Student: How does a nanobody grip a patch of beta strands where aromatic side chains sit among charges of both signs? That is the problem posed by the ribosomal processing cysteine protease Prp from Thermovirga.

The target sequence is: MTNVRIYREGRKIKAIEVEGHSGYDEYGKDIVCSALSTVVQMVELGIREVLKCSGYDVKQDKERGFMGIYLLDSEDCEKAQILLETAAKSLKAIENGYGDYVKVWEVAHND

The starting nanobody is: QVQLQESGGGLVQPGGSLRLSCAASGTDSSVNPDGWYRQAPGKERELVASILFNGKAFYAESVEGRFTISRDNVKNTLYLQMNSLKPEDTAMYYCRDADSGSWGQGTQVTVSS

In silico complex, binder last:
């Protein structure tokens, strides 16, 4: 099962993490894993090359099926919220279609 | 093979406090537990608290202001301080390391008068 975590601070998404194997199919043929990976990679690409914002960080471990995108507190990348919110909605839609293989978790930090 | 072991659960009265601990057992010291989950009977498992690599903590709305997650990086131990406990907090509590995907065995927390 793949676990997706969405971290919010107030109304803003601060991080999205995707981890684990979906178990839908073998590696390289797993359309659920491919869909999840595509959503997260598209967010990173959009922040880096379309918005040209450097106020984020990425952690990745392909062997363990982990990818995380994090907005840095010291940087302002407000337009990234469009990408992050779109990704969050897409990940929840995948959960709705493949709920035996994907679980989306949401948590918040309120200062 | 790495296993996570929770401890600190038990029976407590409403308004009481408990402190849960999660430590890695096994041969791989690179396991870093980073989240607490819970599952009440007949309910789905839910994420209760998580701590990011930069130390920032995040909580489910139902426990915000009452629970505190922390980590001792020297001992590689994850903690959950649970204050102002309510009957609704009764569940099996599990820790998890997202990198390895490892779950603990769970520790029972029961809040009852």
């Amino acid at each position: 099962m793949t676990n997706v975590r969405i971290y919010r601070e107030g109304r803003k998404i601060k991080a999205i993490e995707v981890e684990g194997h979906s178990g839908y199919d073998e590696y390289g043929k797993d359309i659920v894993c491919s869909a999840l990976s595509t959503v997260v990679q598209m967010v990173e690409l959009g922040i880096r090359e379309v918005l040209k914002c450097s106020g984020y960080d990425v952690k990745q471990d392909k062997e363990r099926g982990f990818m995380g995108i994090y907005l840095l507190d010291s940087e302002d990348c407000e337009k990234a919220q469009i990408l992050l919110e779109t990704a969050a909605k897409s990940l929840k839609a995948i959960e709705n279609g493949y709920g035996d293989y994907v679980k989306v978790w949401e948590v918040a930090h309120n200062d | 093979q790495v296993q996570l072991q929770e401890s600190g659960g038990g029976l407590v009265q409403p308004g009481g406090s408990l402190r849960l601990s999660c430590a890695a057992s096994g041969t791989d010291s690179s396991v870093n537990p980073d989240g607490w989950y819970r599952q009440a009977p007949g309910k789905e498992r839910e994420l209760v608290a998580s701590i990011l690599f930069n130390g920032k903590a995040f909580y489910a709305e139902s426990v915000e202001g009452r629970f505190t997650i922390s980590r001792d990086n020297v001992k590689n131990t994850l903690y959950l301080q649970m204050n102002s406990l309510k009957p609704e907090d009764t569940a099996m509590y599990y820790c998890r390391d997202a990198d390895s995907g490892s779950w603990g065995q769970g520790t029972q927390v029961t809040v009852s008068s």

Tutor: All structures and binding outcomes here come from computation, not measurement. Numbering runs sequentially along each chain, without an antibody scheme.

Initially, the binder's framework residues Tyr37 and Leu47 rest on target Trp105. Its CDR2 loop covers target Tyr7 and runs alongside Val107 to His109, while Arg96 in CDR3 pairs with target Glu19. This is the current lead, and mutations carry forward only when a design beats the lead.

Student: The first design changes the binder with aspartate in place of Ser29, arginine in place of Ala98 and tyrosine in place of Asp99. What happens?

Tutor: Predicted affinity falls sharply, and no reliable binding arrangement emerges. Ser29 in CDR1 has no steady contact to lose. In CDR3, Ala98 lies against target Glu19 and Asp99 grazes target Arg64, so larger side chains may crowd that area.

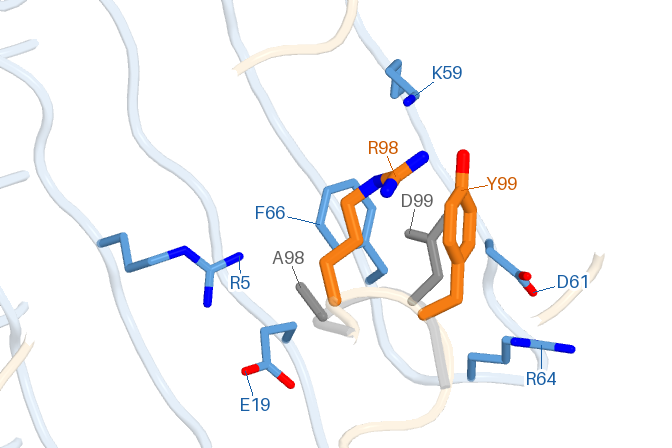
Arginine at binder 98 and tyrosine at 99 near target Arg5, Glu19 and Arg64, with old side chains gray, new ones orange and target residues blue. In every panel, a dashed line is a polar contact in that particular model; the discussion ignores those that don't recur across predictions.

Student: What about proline in place of Leu52, aspartate in place of Phe53 and phenylalanine in place of Arg96?

Tutor: The set is computed to be strongly unfavorable, with no dependable placement. Leu52 and Phe53 both cover target Tyr70, and Arg96 supplies a salt bridge. Hydrophobic packing and charge pairing probably suffer together.

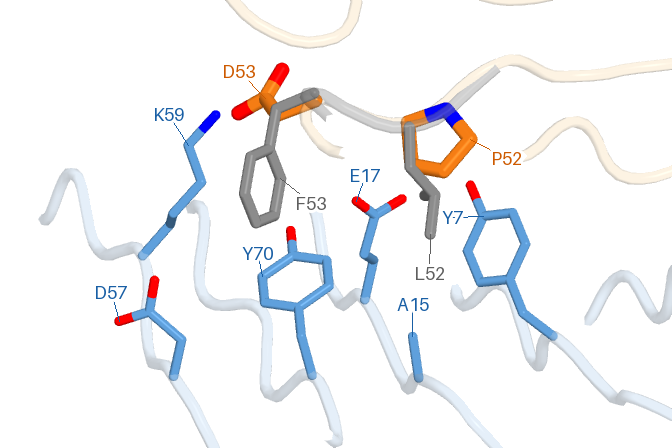
Proline at binder 52 and aspartate at 53, with target Tyr7, Lys59 and Tyr70.

Student: And tryptophan in place of Phe58, alanine in place of Tyr59 and leucine in place of Asp99?

Tutor: Predicted binding is reduced, and the docking becomes uncertain. Phe58 nestles between target Tyr7, Arg8 and the Val107 to His109 strand, where a larger ring may fit poorly. Binder Tyr59 bonds to target Ala108 through its backbone, which alanine could also do.

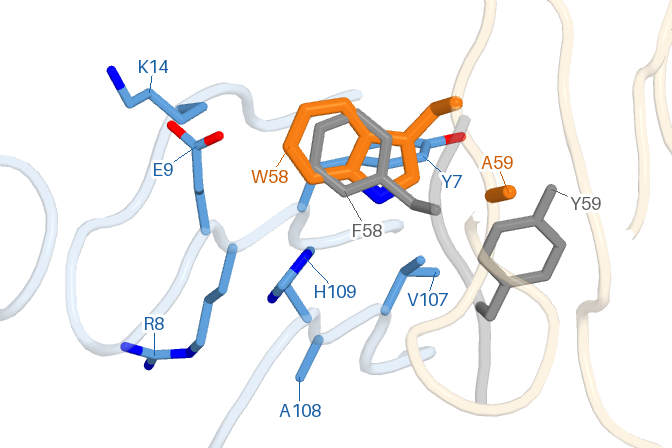
Tryptophan at binder 58 and alanine at 59, with target Tyr7, Val107, Ala108 and His109.

Student: Suppose we use lysine in place of Asp28, leucine in place of Phe53 and leucine in place of Phe58.

Tutor: Predicted affinity drops steeply, leaving no convincing complex. Asp28 makes no lasting contact, whereas both phenylalanines lie against the target. Leucine stays hydrophobic but may not reproduce the broad, flat contact of Phe58.

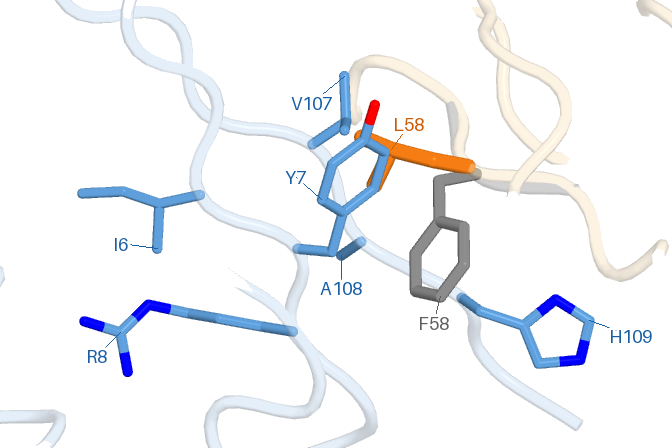
Leucine at binder 58, with target Tyr7, Arg8, Val107 and His109.

Student: How about isoleucine in place of Leu52, leucine in place of Lys56 and lysine in place of Tyr59?

Tutor: These CDR2 mutations are predicted to be highly deleterious, and the binder finds no clear position. Lys56 forms salt bridges with target Glu9 and Asp73, which leucine cannot make. That is a plausible cause, though the other mutations may contribute.

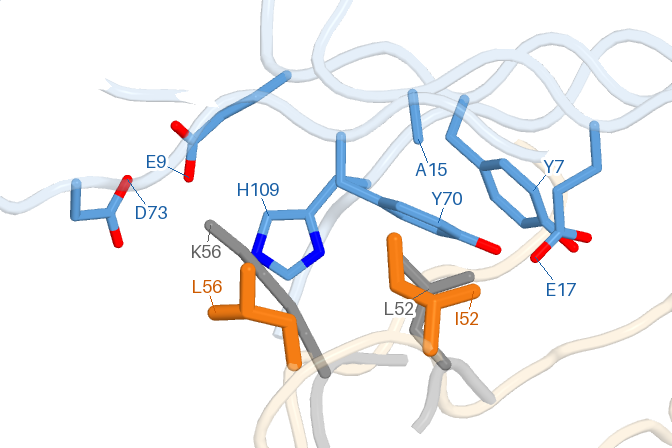
Isoleucine at binder 52 and leucine at 56, with target Tyr7, Glu9, Tyr70 and Asp73.

Student: What follows from aspartate in place of Asn54, glycine in place of Ala57 and serine in place of Ala98?

Tutor: Predicted affinity rises greatly, and all three enter the current lead. Where Asn54 has no stable partner, Asp54 forms a salt bridge with target Lys14. Gly57 keeps the backbone hydrogen bond to target His109, and Ser98 trades contact with target Glu19 for a backbone hydrogen bond to Arg64.

Binder Phe53 and Phe58 now also touch Lys14, although some contacts go, including the bridge from Lys56 to target Asp73. The new charge pair is an appealing explanation, but no design isolates it.

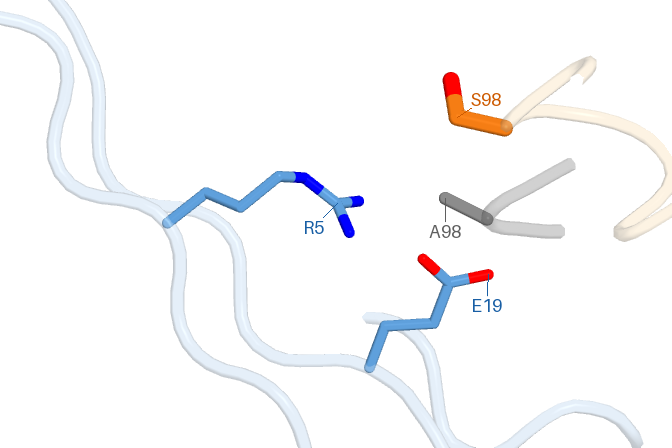
Serine at binder 98, with target Arg5 and Glu19.

Student: What of proline in place of Leu52, methionine in place of Ser98 and glutamine in place of Ser100?

Tutor: Predicted binding is greatly reduced. Pro52 still touches target Tyr7, and position 100 still only brushes target Arg64. Met98 reaches target Arg5, Glu19 and Phe66, but its backbone bond to Arg64 disappears, as does the bridge from Asp54 to target Lys14. The added packing apparently cannot repay those polar losses.

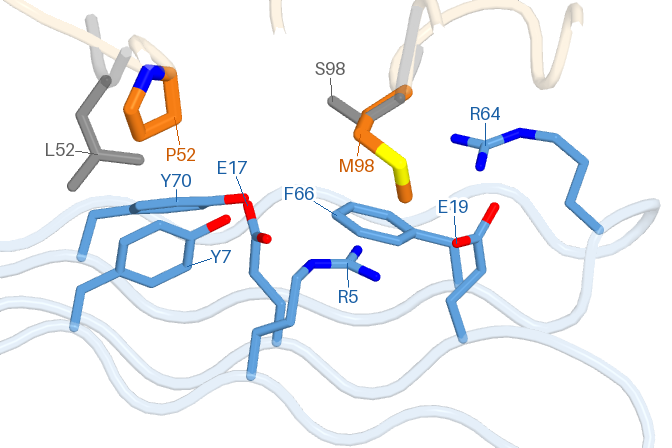
Methionine at binder 98 and proline at 52, with target Arg5, Tyr7, Glu19 and Phe66.

Student: Then methionine in place of Phe53, asparagine in place of Ser98 and asparagine in place of Asp99?

Tutor: This combination is computed to be favorable and becomes the current lead. Asn98 adds contact with target Arg5. Positions 98 and 99 keep their backbone hydrogen bonds to target Arg64, and Ser100 gains one. Met53 gives up the ring's packing on target Lys14, Tyr70 and Leu72 and merely skims Lys59, so the benefit may come from a better seated CDR3.

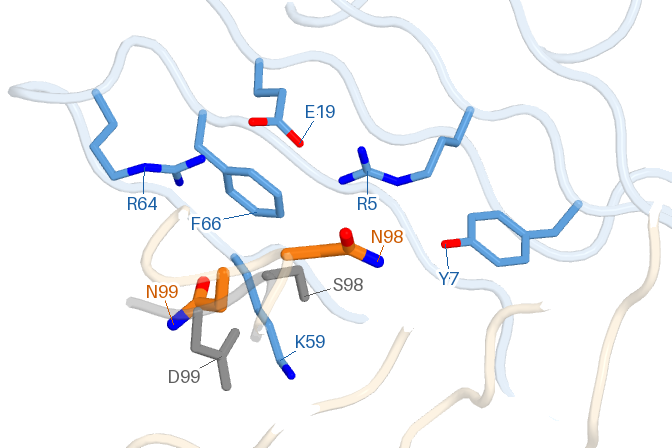
Asparagines at binder 98 and 99, with target Arg5, Arg64 and Phe66.

Student: What happens with phenylalanine in place of Tyr59, glutamine in place of Asn99 and alanine in place of Gly101?

Tutor: Predicted binding is essentially unchanged, so the lead stays. Phe59 keeps the backbone bond to target Ala108, suggesting the hydroxyl is dispensable. Gln99 swaps its bond to target Arg64 for packing on Phe66, and position 101 loses a marginal contact with Arg64.

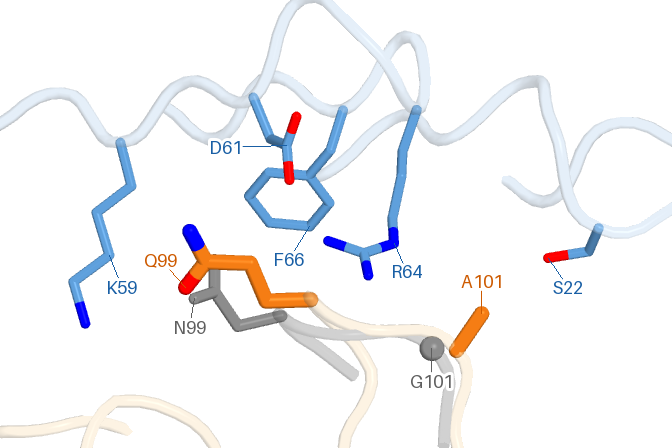
Glutamine at binder 99 and alanine at 101, with target Arg64 and Phe66.

Student: And alanine in place of Asp54, glutamate in place of Asn98 and aspartate in place of Asn99?

Tutor: A large fall in affinity is predicted, without a trustworthy structure. Alanine cannot pair with target Lys14, and Glu98 may bring negative charge near target Glu19. Aspartate at 99 is present in earlier leads, making it a weaker suspect.

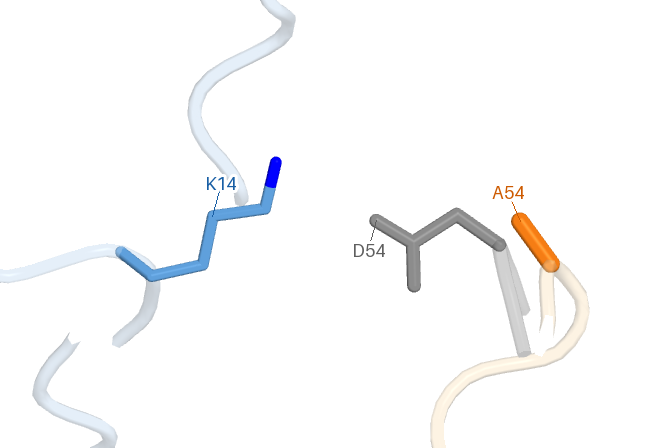
Alanine at binder 54, with target Lys14.

Student: Consider serine in place of Leu52, histidine in place of Tyr59 and leucine in place of Ser100.

Tutor: They are predicted to be very deleterious, and the binding mode is unresolved. Serine is probably too small and polar to cover target Tyr7 and Tyr70 as Leu52 does. Positions 59 and 100 bond through backbone, so their contacts explain little.

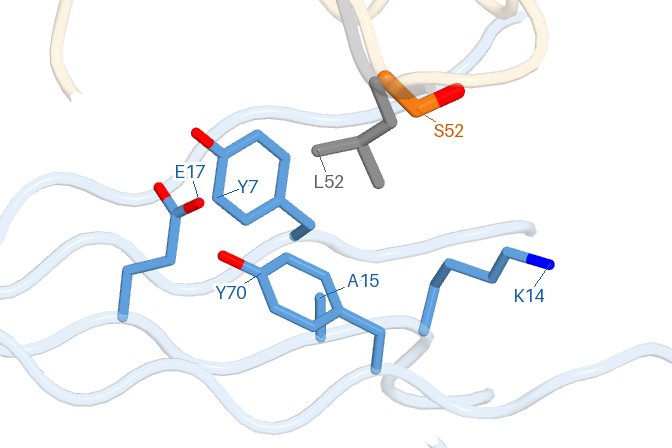
Serine at binder 52, with target Tyr7 and Tyr70.

Student: What about aspartate in place of Ser30, arginine in place of Asn98 and serine in place of Asn99?

Tutor: Predicted affinity falls. Position 30 stays out of contact, and both CDR3 positions keep their backbone bonds to target Arg64. Arg98 gains a salt bridge with target Glu17 but sits close to the positive Arg5, while binder Tyr37 loses its packing on target Trp105. Repulsion and that shift may outweigh the bridge.

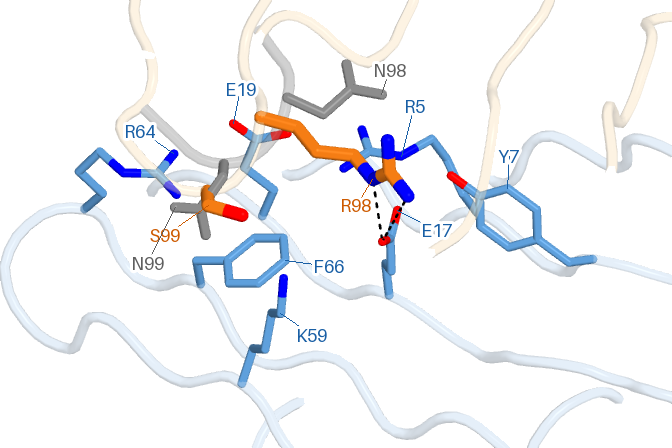
Arginine at binder 98 and serine at 99, with target Arg5, Glu17 and Arg64.

Student: How do threonine in place of Gly57, isoleucine in place of Phe58 and threonine in place of Asn98 fare?

Tutor: Predicted binding is much reduced, with no credible docking. All three branch next to the backbone, which might disturb the bonds from 57 to target His109 and from 98 to target Arg64. Isoleucine also removes the ring beside target Tyr7.

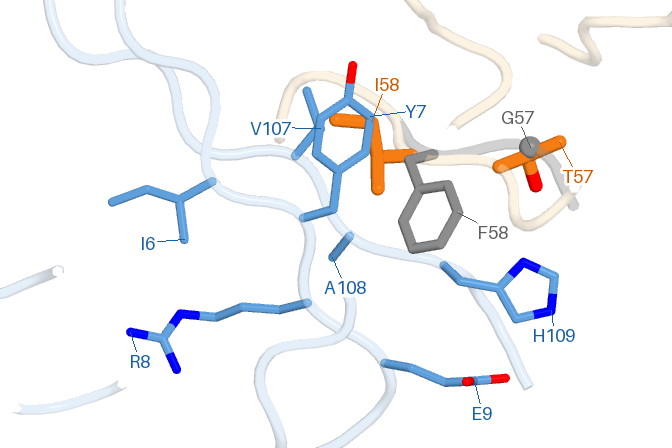
Isoleucine at binder 58 and threonine at 57, with target Tyr7, Val107 and His109.

Student: And glutamate in place of Ser50, leucine in place of Tyr59 and tyrosine in place of Asn99?

Tutor: The result is computed to be very unfavorable, and placement is uncertain. Ser50 in CDR2 hydrogen bonds to target Tyr7 at close quarters, where a longer, charged side chain may not fit. The other mutations could upset backbone bonds to target Ala108 and Arg64.

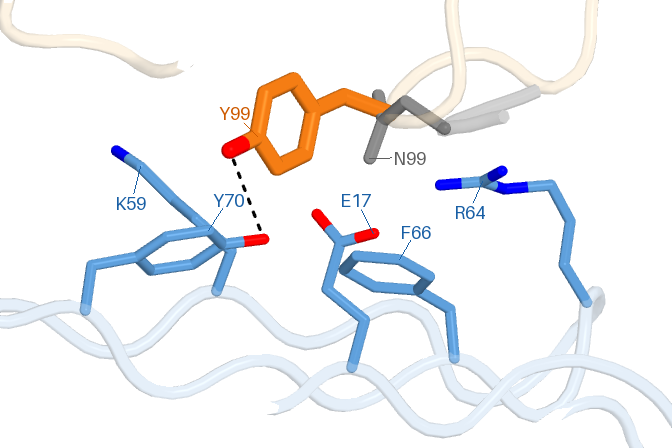
Tyrosine at binder 99, with target Lys59, Arg64 and Phe66.

Student: What of leucine in place of Gly57, tyrosine in place of Phe58 and glycine in place of Arg96?

Tutor: Predicted affinity declines heavily, and no firm complex emerges. Gly96 forfeits the salt bridge to target Glu19, while extra bulk at 57 and 58 may crowd the strand around target His109.

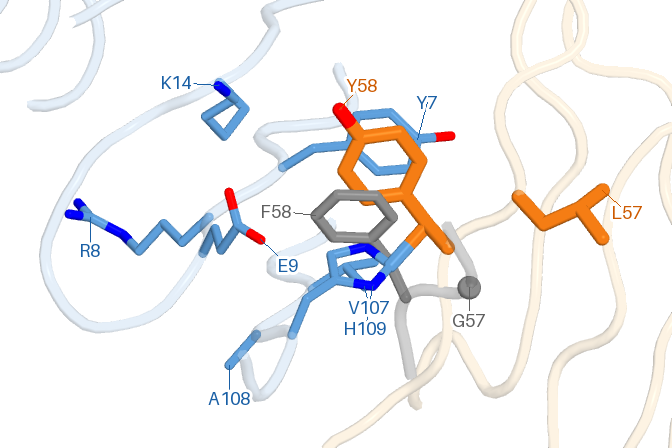
Tyrosine at binder 58 and leucine at 57, with target Tyr7, Arg8 and His109.

Student: And aspartate in place of Ser50, aspartate in place of Asn98 and arginine in place of Ser100?

Tutor: These are predicted to be severely deleterious, with no well-defined arrangement. Asp50 may bury a charge against target Tyr7. Where Asn98 and Ser100 bond to target Arg64, Asp98 could be repelled by nearby Glu19, and Arg100 by Arg64 itself.

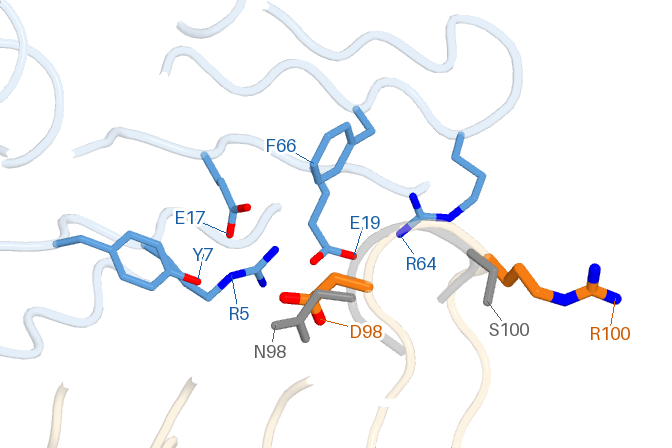
Aspartate at binder 98 and arginine at 100, with target Arg5, Glu19 and Arg64.

Student: Which design is best overall?

Tutor: The one carrying Met53, Asp54, Gly57, Asn98 and Asn99. Its modelled interface is confident, and its predicted binding is far better than at the start.

Its sequence is: QVQLQESGGGLVQPGGSLRLSCAASGTDSSVNPDGWYRQAPGKERELVASILMDGKGFYAESVEGRFTISRDNVKNTLYLQMNSLKPEDTAMYYCRDNNSGSWGQGTQVTVSS

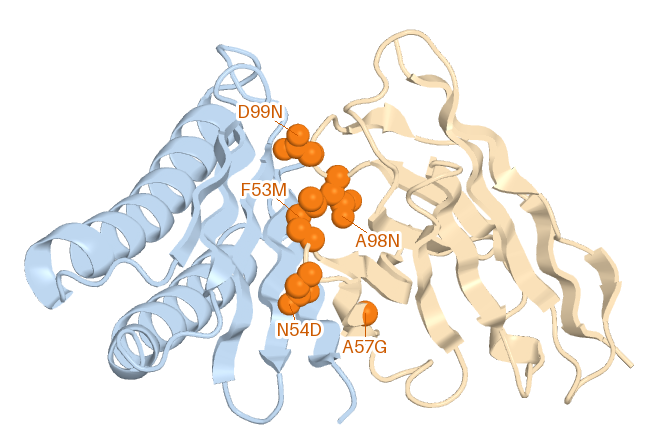
The final complex, with the target pale blue, the binder pale orange and side chains that differ from the start as orange spheres.

Student: So what does this target want from a binder?

Tutor: Since mutations come in groups, each preference is an inference. The predictions favor a core of small, polar Ser50, hydrophobic Leu52 and aromatic Phe58 around target Tyr7, with Tyr37 and Leu47 on target Trp105. Around it, binder Asp54, Lys56 and Arg96 offer opposite charges to target Lys14, Glu9 and Glu19.

Backbone bonds hold target His109 and Ala108, with a tiny residue favored at binder 57 and tyrosine or phenylalanine at 59. Modest, neutral, polar residues at binder 98 to 100 suit target Arg64. The predictions argue against replacing Phe58 or Leu52, removing those salt bridges, putting an acid at 50, adding bulk at 57, or placing charge or a long side chain at 98.